# Designing a nanobody against a Bacillus DUF4367 protein

The target is a DUF4367 domain-containing protein from Bacillus: MKFIRTFMLLGALLSLILYTSPSFARTESNKGILLSEVKKKAEFKVLTPQEFLGNWSLVIKPYPSERSSKIDKIRLTYVDKSLKDYMMLGIEQRKADTSLLENRGEVVKIKNSKGLFEAWEGGSPKGGILRWVQSGTYIEMHSSKLTKKEMLGLAQSMQ

The starting nanobody, numbered sequentially rather than by an antibody scheme: QVQLAETGGGLVQPGGARTLSCAASESTVKIAYMGWYRQAPGKPRELVAEISRYGRTNYGDSLKGRFTISRDNAANTVNLQMNNLAPEDTALYYCNAEKLEEHYYTFYWGQGTQVTVSS

In silico complex, binder last:
């Protein structure tokens, strides 16, 4: 009797699992990953601005995912919740190599490194894309809220 | 809550092309990224393409430049142009939106649209 009930329950459970297995979450929250955890898992030195132009929060997306044992790229997003458009600054980072070099934009200086600044097409919105290598890390910073001068200031503060 | 409506899936022959489209129900003010993921049977869901509200794109490694993502912020839509389709591209394709919160992203997913590449 217990074996028959257990077998029937297992069969029913398997049918229920199979019936419900194709479900996927329509909405999920990614609470993010701690900067300290990213620094442990990243295959490159993680750099962040040390000076900010406001009271900004940081949201981190690792690649391939938060569950990966190794992180080969990150996206840092700096947010000002007091604004309707929260996004102030995006910074993508990965291990530097020569295949990532692009020769687009105006040459600028970031500490002792060469950087490339590319304004958004048409010169609007303000800001643009700033690319450089620091400490073996390829860094791509972008903003539509900050000027070129403000972006360079943040880049100078990266550690 | 962001609702995502996908269109454009179906049966296609090898070498063929197809455009997937996705519309979001809300303003893009907090939707920092939109994109496409895909899942073949027995495989984990993988990034196909994502695009920021400013036009920055990121593609999955396996696509070999055959796919192009574009975004219309005024219409809250994202499109995926897929060219030179192969049987390996057969999967359930999901639209994704990343709504930026103060300390995290909220990920929204569509129901998925099937793309089947058969000879």
């Amino acid at each position: 009797m217990k074996f028959i009930r257990t077998f029937m329950l297992l069969g029913a459970l398997l049918s229920l699992i199979l019936y419900t297995s194709p479900s996927f979450a329509r909405t999920e929250s990614n609470k993010g990953i701690l900067l300290s955890e990213v620094k442990k898992k990243a295959e490159f030195k993680v750099l962040t601005p040390q000076e900010f132009l406001g009271n900004w929060s940081l949201v981190i997306k690792p690649y391939p995912s938060e569950r990966s044992s190794k992180i080969d790229k990150i996206r840092l997003t700096y947010v000002d919740k007091s604004l309707k458009d929260y996004m102030m600054l995006g910074i993508e980072q990965r291990k530097a190599d020569t295949s990532l070099l692009e020769n687009r934009g105006e040459v600028v200086k970031i500490k002792n490194s060469k950087g490339l600044f590319e304004a958004w097409e048409g010169g609007s919105p303000k800001g643009g894309i700033l690319r450089w290598v620091q400490s073996g890390t390829y860094i791509e910073m972008h903003s539509s809220k900050l000027t070129k001068k403000e972006m360079l200031g943040l880049a100078q503060s990266m550690q | 809550q962001v609702q995502l409506a996908e269109t454009g899936g179906g049966l296609v022959q090898p070498g063929g092309a197809r455009t997937l489209s996705c519309a979001a129900s809300e303003s893009t003010v907090k939707i920092a990224y939109m994109g496409w993921y895909r899942q073949a049977p027995g495989k984990p869901r993988e990034l196909v393409a994502e695009i920021s509200r400013y036009g920055r794109t990121n593609y999955g490694d396996s696509l070999k430049g055959r796919f192009t993502i574009s975004r219309d912020n005024a219409a809250n839509t994202v499109n995926l142009q897929m060219n030179n389709l192969a049987p390996e591209d057969t999967a359930l394709y999901y639209c994704n939106a990343e709504k930026l919160e103060e300390h995290y992203y909220t990920f929204y997913w569509g129901q998925g649209t099937q793309v089947t590449v058969s000879s």

Every structure and outcome here is a computed prediction, and none has been tested by experiment.

## 1. Y33F+Y104M

How does Y33F+Y104M fare against the target compared with its parent, the starting nanobody?

Prediction: It fares far worse. In the parent, Y33 in CDR1 rests against target R75, and Y104 in CDR3 lies against target S29 and K31. The mutations remove a hydroxyl from one site and an aromatic ring from the other. The design has no reliable pose, so neither loss can be singled out.

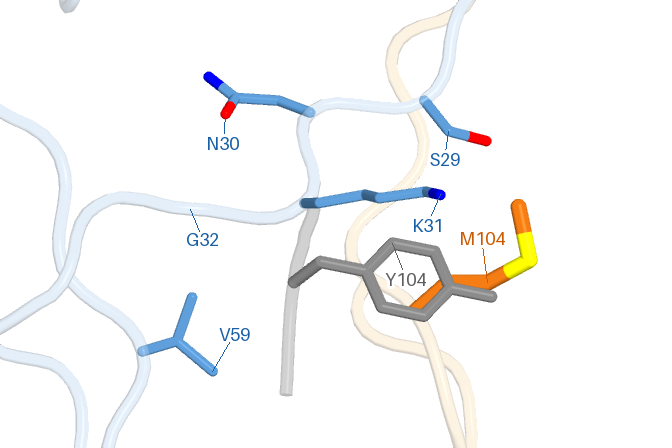
Y104M overlaid on the parent's pose near target S29 and K31, with the old side chain gray, the new one orange and target residues blue. These views use one predicted model apiece and draw its polar contacts as dashes; a bond that most other predictions lack is treated as absent in the text.

## 2. Y54G+Y104R+Y105I+F107L

Does Y54G+Y104R+Y105I+F107L strengthen the binder's hold on the target?

Prediction: No, binding gets much weaker. Four aromatic rings go at once, including Y54 against target W120 and S144, and Y105 against target V59 and K61. Lost packing is a plausible cause, but the modelled complex is too uncertain to show new contacts.

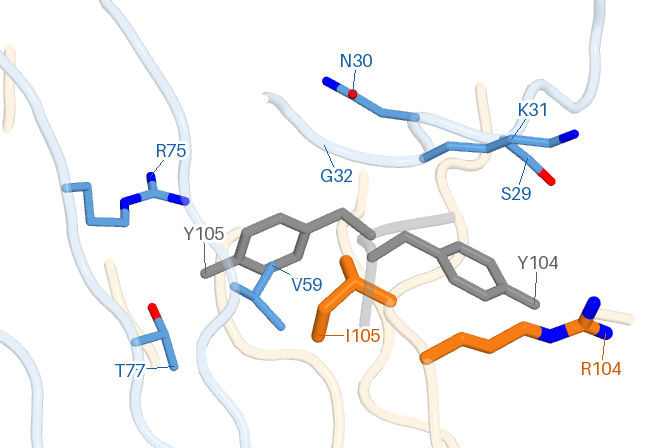
Y105I and Y104R overlaid on the parent's pose, with target S29, N30, K31 and V59.

## 3. E98M+Y105G

Does E98M+Y105G compromise recognition of the target?

Prediction: Yes, severely. The parent's E98 forms salt bridges with target K61 and R75, which methionine cannot make. Y105 pairs its backbone with target N30, and glycine may loosen that stretch as well as removing the ring. No dependable pose emerges, and either mutation could be responsible.

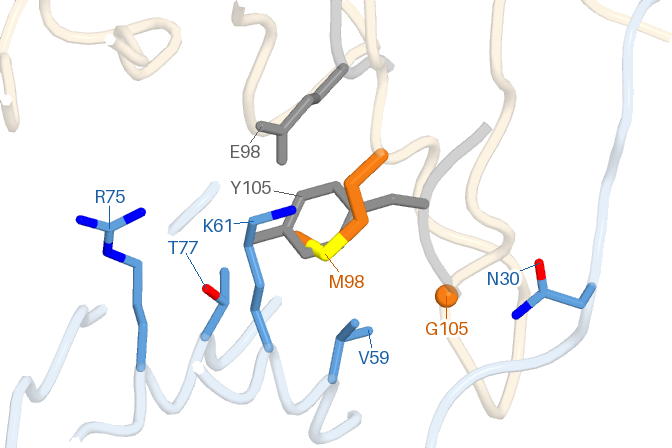
Y105G and E98M with target N30, V59, K61 and R75.

## 4. Y54F+E98L

Is binding up, down or flat after Y54F+E98L?

Prediction: Sharply down. Y54F keeps the ring but drops the hydroxyl from a residue that hydrogen-bonds to target S144. E98L removes a negative charge facing target K61 and R75, with nothing added to replace it. The binder cannot be placed with confidence, and the two effects are not separated.

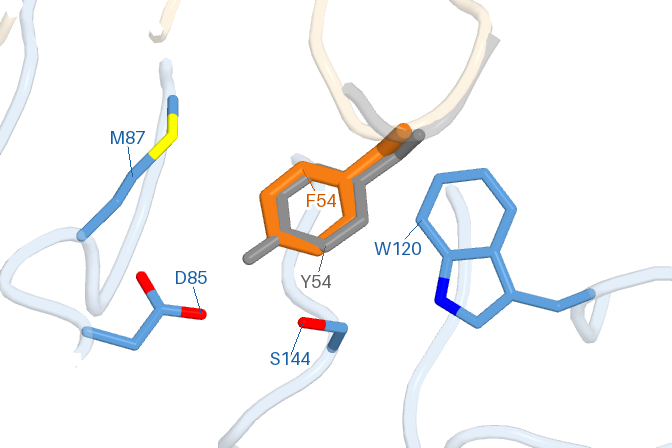
Y54F overlaid on the parent's pose among target D85, M87, W120 and S144.

## 5. V29I+Y33H+Y104F+T106E

How does V29I+Y33H+Y104F+T106E compare with the parent?

Prediction: It fares much worse. Binder V29 and T106 only graze the target in the parent, whereas Y33 leans on target R75 and Y104 on target S29 and K31. Both tyrosines also change in design 1, which makes them suspects, but four mutations and an uncertain pose leave the cause open.

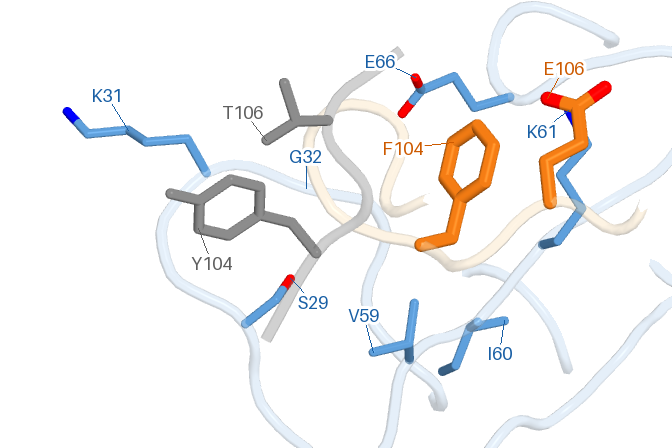
Y104F and T106E with target S29, K31, K61 and E66.

## 6. E50A

Does E50A tighten the binder's grip?

Prediction: No, binding becomes far weaker. E50 in CDR2 forms salt bridges with target K61 and R75, and both touches and hydrogen-bonds to target Y63. Alanine is short and uncharged, and this mutation alone leaves no convincing pose. The basic patch on the target probably depends on this carboxylate as a partner.

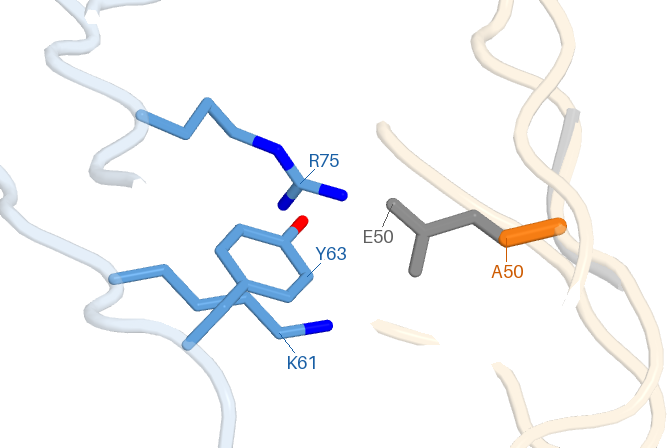
E50A overlaid on the parent's pose beside target K61, Y63 and R75.

## 7. I31L+E102R+T106G+F107L

Does I31L+E102R+T106G+F107L impair recognition?

Prediction: No, recognition is about the same. R102 gives up the salt bridge to target K81 but still lies against that lysine and hydrogen-bonds to its backbone. Binder position 31 has no lasting contact either way, while G106 and L107 only brush target R26.

The pose shifts, losing the backbone bonds to target E28 and N30 and the packing of binder Y104. The contacts do not explain why this costs so little. The parent is kept.

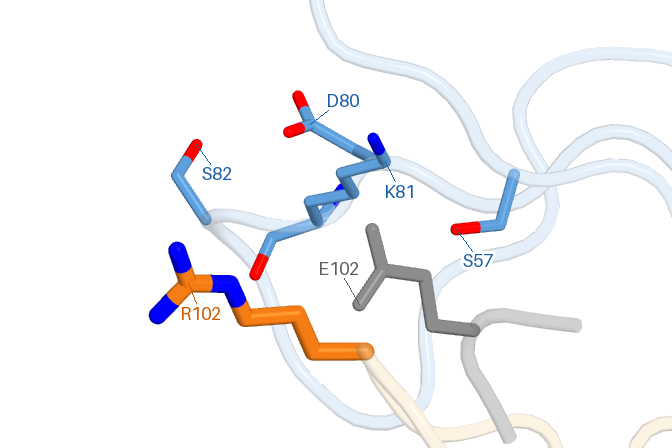
E102R with target S57, D80, K81 and S82.

## 8. E98Q

Up, down or flat: where does binding go with E98Q?

Prediction: Far down. Glutamine is nearly the same shape as glutamate and can still hydrogen-bond, but it cannot form the salt bridges to target K61 and R75. No reliable pose remains. This suggests that the patch needs negative charge from CDR3, which in this parent comes from E98.

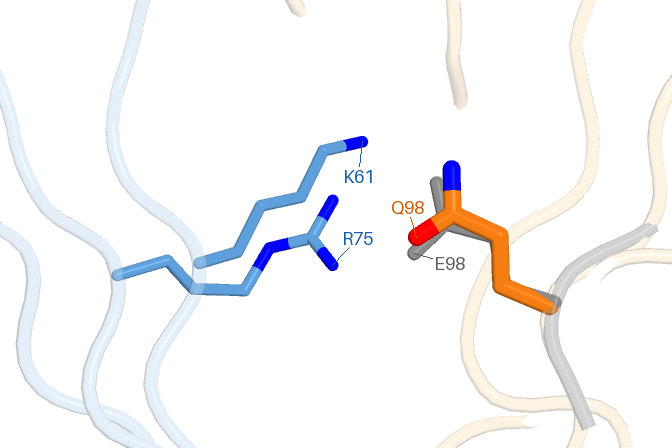
E98Q overlaid on the parent's pose next to target K61 and R75.

## 9. Y54F+E101A

How does Y54F+E101A fare relative to the parent?

Prediction: It fares far better. F54 gives up the hydrogen bond to target S144 but keeps its packing there and on W120, and now also meets target M87, M88, H142, S143 and K145. Without a hydroxyl, the ring may settle more easily into this partly nonpolar site. Binder position 101 makes only glancing contacts, though removing its charge could ease the approach to target D85.

Elsewhere, binder V29, A32 and Y33 gain contacts with target Y86, M87 and T77 respectively, while the losses include binder R53's salt bridge to target D85. Neither mutation can take sole credit, but E98L now looks the likelier problem in design 4. This design becomes the parent.

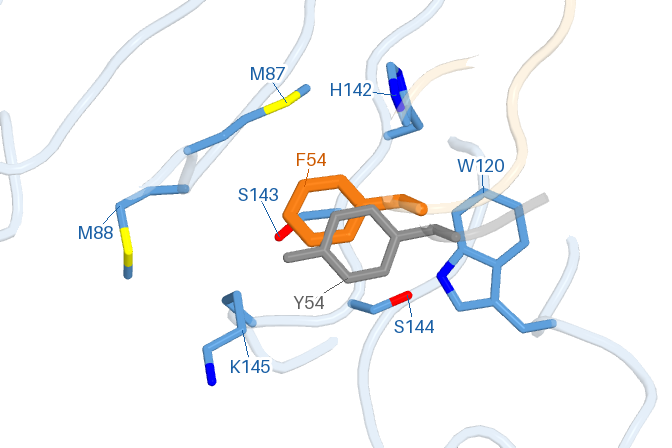
Y54F among target M87, M88, W120, H142 and S144.

## 10. A32L+N58R+L100K+E102W

Does A32L+N58R+L100K+E102W strengthen binding?

Prediction: No, it weakens greatly. In the parent, A32 touches target M87, N58 hydrogen-bonds to target K73, L100 sits on target T77 and V79, and E102 pairs with target K81. The binder now adopts another pose, in which none of the four positions holds a contact. Added bulk, or a charge in place of leucine, may disrupt the original fit.

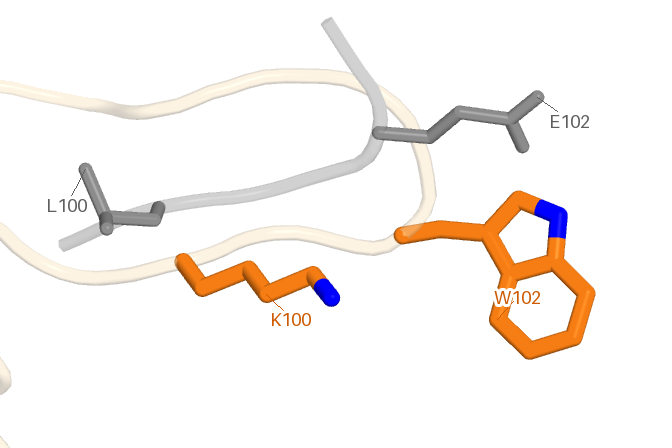
L100K and E102W, with the parent overlaid on the new pose and no target residue near enough to draw.

## 11. E102M+H103F

Does recognition suffer with E102M+H103F?

Prediction: Yes, badly. M102 still touches target K81 and makes a backbone hydrogen bond to target S57, but the salt bridge is gone. F103 lies against target S57 and K81, where H103 had paired its backbone with target G32. The contacts that binder V29, A32 and Y33 gained in design 9 also disappear, suggesting that changes in this loop reach CDR1.

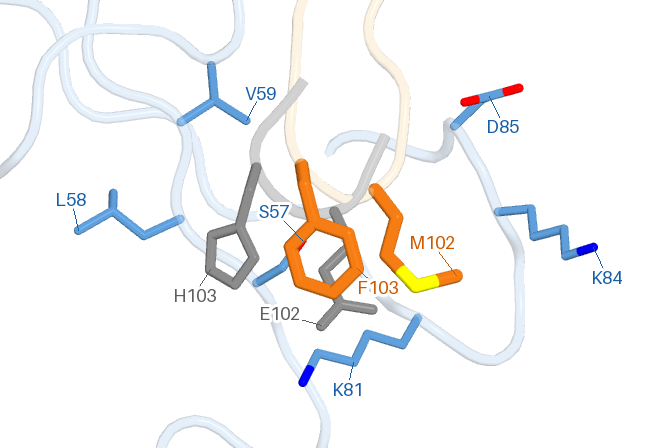
E102M and H103F with target S57, V59, K81 and D85.

## 12. Y33R+L100I+A101P+Y105L

Is binding up, down or flat with Y33R+L100I+A101P+Y105L?

Prediction: Steeply down. The parent's Y33 contacts target R75, T77 and M87, while its Y105 spans target N30, G32 and V59 and hydrogen-bonds to target E66. The design takes a different pose, with no persistent contact from any mutated residue. Arginine might be repelled by target R75, and proline might distort CDR3, but neither idea is tested alone.

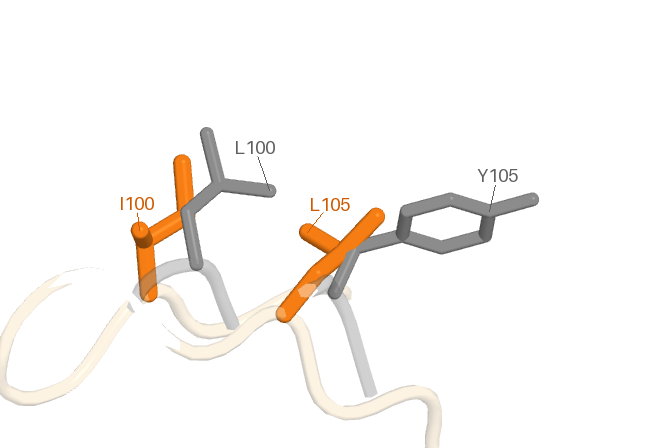
Y105L and L100I, with the parent superimposed on the new pose and no target residue within drawing range.

## 13. E98T+Y108H

How does E98T+Y108H measure up to the parent?

Prediction: It fares far worse. The salt bridges from E98 to target K61 and R75 vanish, as does the contact between Y108 and target T27. The binder sits differently, and neither replacement engages the target steadily. As in design 8, unreplaced negative charge is a likely cause, although Y108H may contribute.

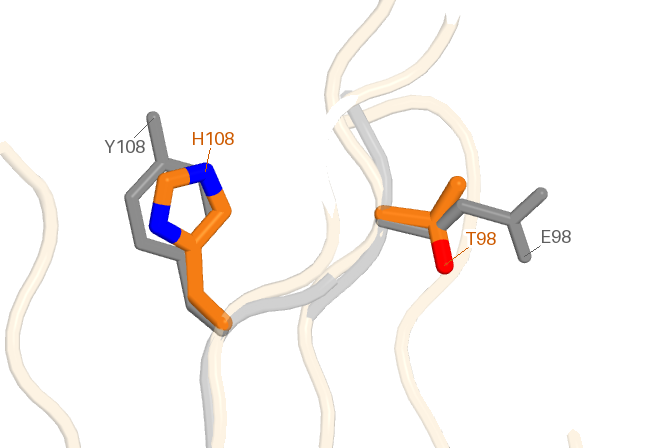
E98T and Y108H, with the parent laid over the new pose and no target residue close enough to show.

## 14. R56Y

Does R56Y strengthen the hold on the target?

Prediction: Yes, it strengthens binding. R56 in CDR2 forms salt bridges with target E92 and E140 and touches target H142. Tyrosine packs against all three, adds target I129 and hydrogen-bonds to E140. A broad ring seems to suit this strand surface better than a flexible, charged chain, despite the nearby acids.

Binder F107 also gains contact with target K61, while binder V29 loses target Y86. R56Y is carried forward.

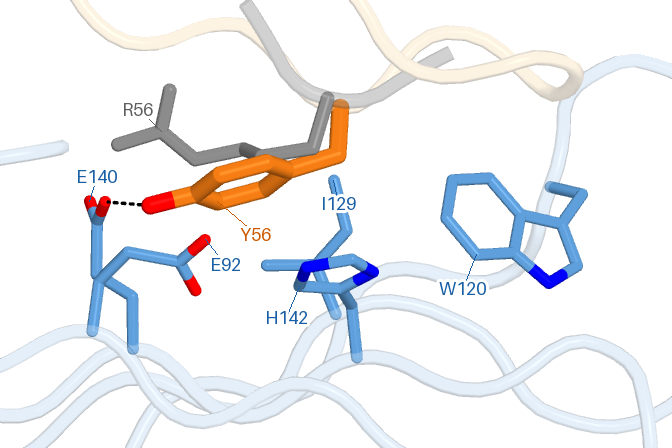
R56Y with target E92, W120, I129, E140 and H142.

## 15. F107D

Does F107D compromise recognition?

Prediction: No, recognition is essentially unaffected. The backbone bond to target E28 survives, and a hydrogen bond to target N30 replaces the ring's contact with target K61. However, D107 sits near the like charge of target E28, binder E50 loses its salt bridge to K61, and binder Y105 leaves target G32. Gains and losses may cancel, and the parent stays.

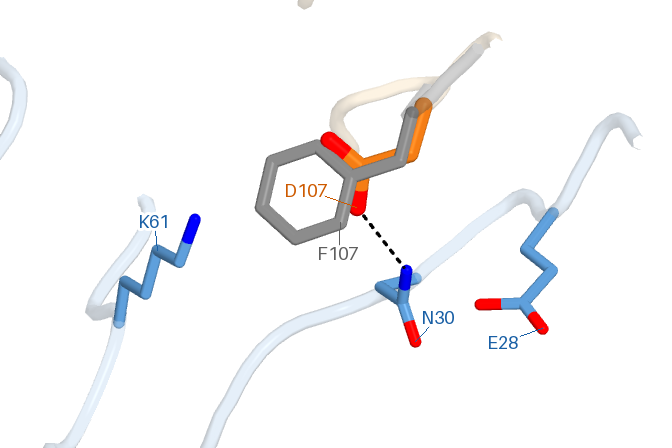
F107D beside target E28, N30 and K61.

## 16. Y56F+Y59F

Up, down or flat: what happens to binding after Y56F+Y59F?

Prediction: Flat. F56 loses the hydrogen bond to target E140 but still covers target E92, I129, E140 and H142, so the ring probably matters more than the hydroxyl. Binder position 59 goes from no stable contact to a light touch on target K73. Neither mutation is kept from this design.

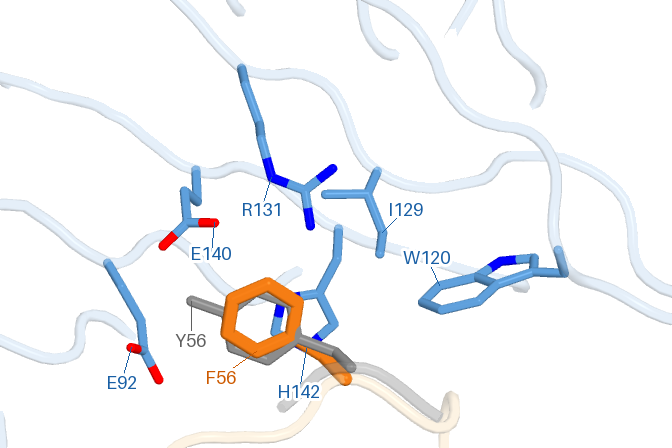
Y56F with target E92, I129, E140 and H142.

## 17. Y59F+E98L+L100I+F107D

How does Y59F+E98L+L100I+F107D fare compared with the parent?

Prediction: It fares better. L98 loses the salt bridges to target K61 and R75 and simply rests against K61. Binder E50 also loses its bridge to that lysine, but D107 now forms one, despite lying near the acidic target residues E28 and E66. F59 gains a backbone hydrogen bond to target K73, I100 keeps target T77 and adds Y86, and binder Q111 meets target R26.

Every earlier replacement of E98 fares far worse. Here D107 plausibly takes over as the partner of target K61, making room for leucine at position 98, though no design isolates that pair. All four mutations are kept.

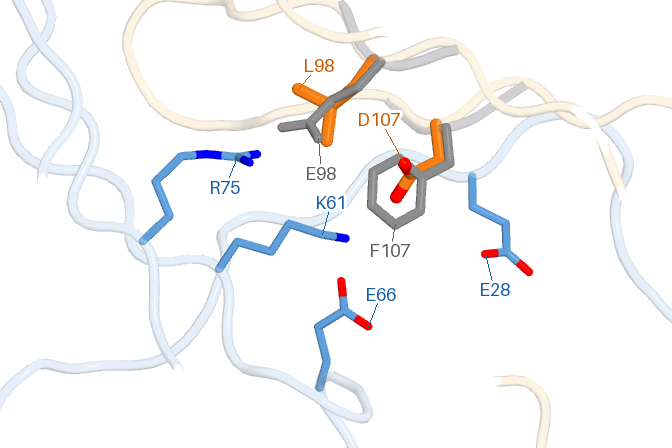
F107D and E98L with target E28, K61, E66 and R75.

## The resulting nanobody

Design 17 is the best overall and is predicted to do far better than the start. It carries Y54F+R56Y+Y59F+E98L+L100I+E101A+F107D.

Its sequence: QVQLAETGGGLVQPGGARTLSCAASESTVKIAYMGWYRQAPGKPRELVAEISRFGYTNFGDSLKGRFTISRDNAANTVNLQMNNLAPEDTALYYCNALKIAEHYYTDYWGQGTQVTVSS

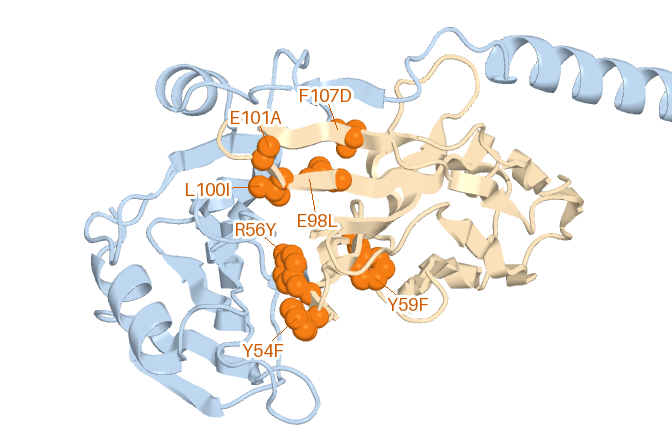
The whole final complex, with the target pale blue, the binder pale orange and side chains that differ from the start as orange spheres.

## What this target wants from a binder

The predictions favor acidic partners for target K61 and R75. One is binder E50, and the other comes from CDR3, either E98 or, in the final combination, D107. They also favor aromatic rings in CDR2: phenylalanine at 54 against target W120, introduced together with alanine at 101, and tyrosine or phenylalanine at 56 over target I129 and H142.

In the final model, binder Y105, D107 and W109 pair their backbones with target N30, E28 and R26. Tyrosines at binder positions 33, 104 and 105 and a nonpolar side chain at 100 supply packing and look worth keeping, although they are only ever mutated in combination.

The predictions argue against removing an acid from the basic patch without a replacement, stripping several interface rings at once, or making binder positions 102 and 103 both hydrophobic.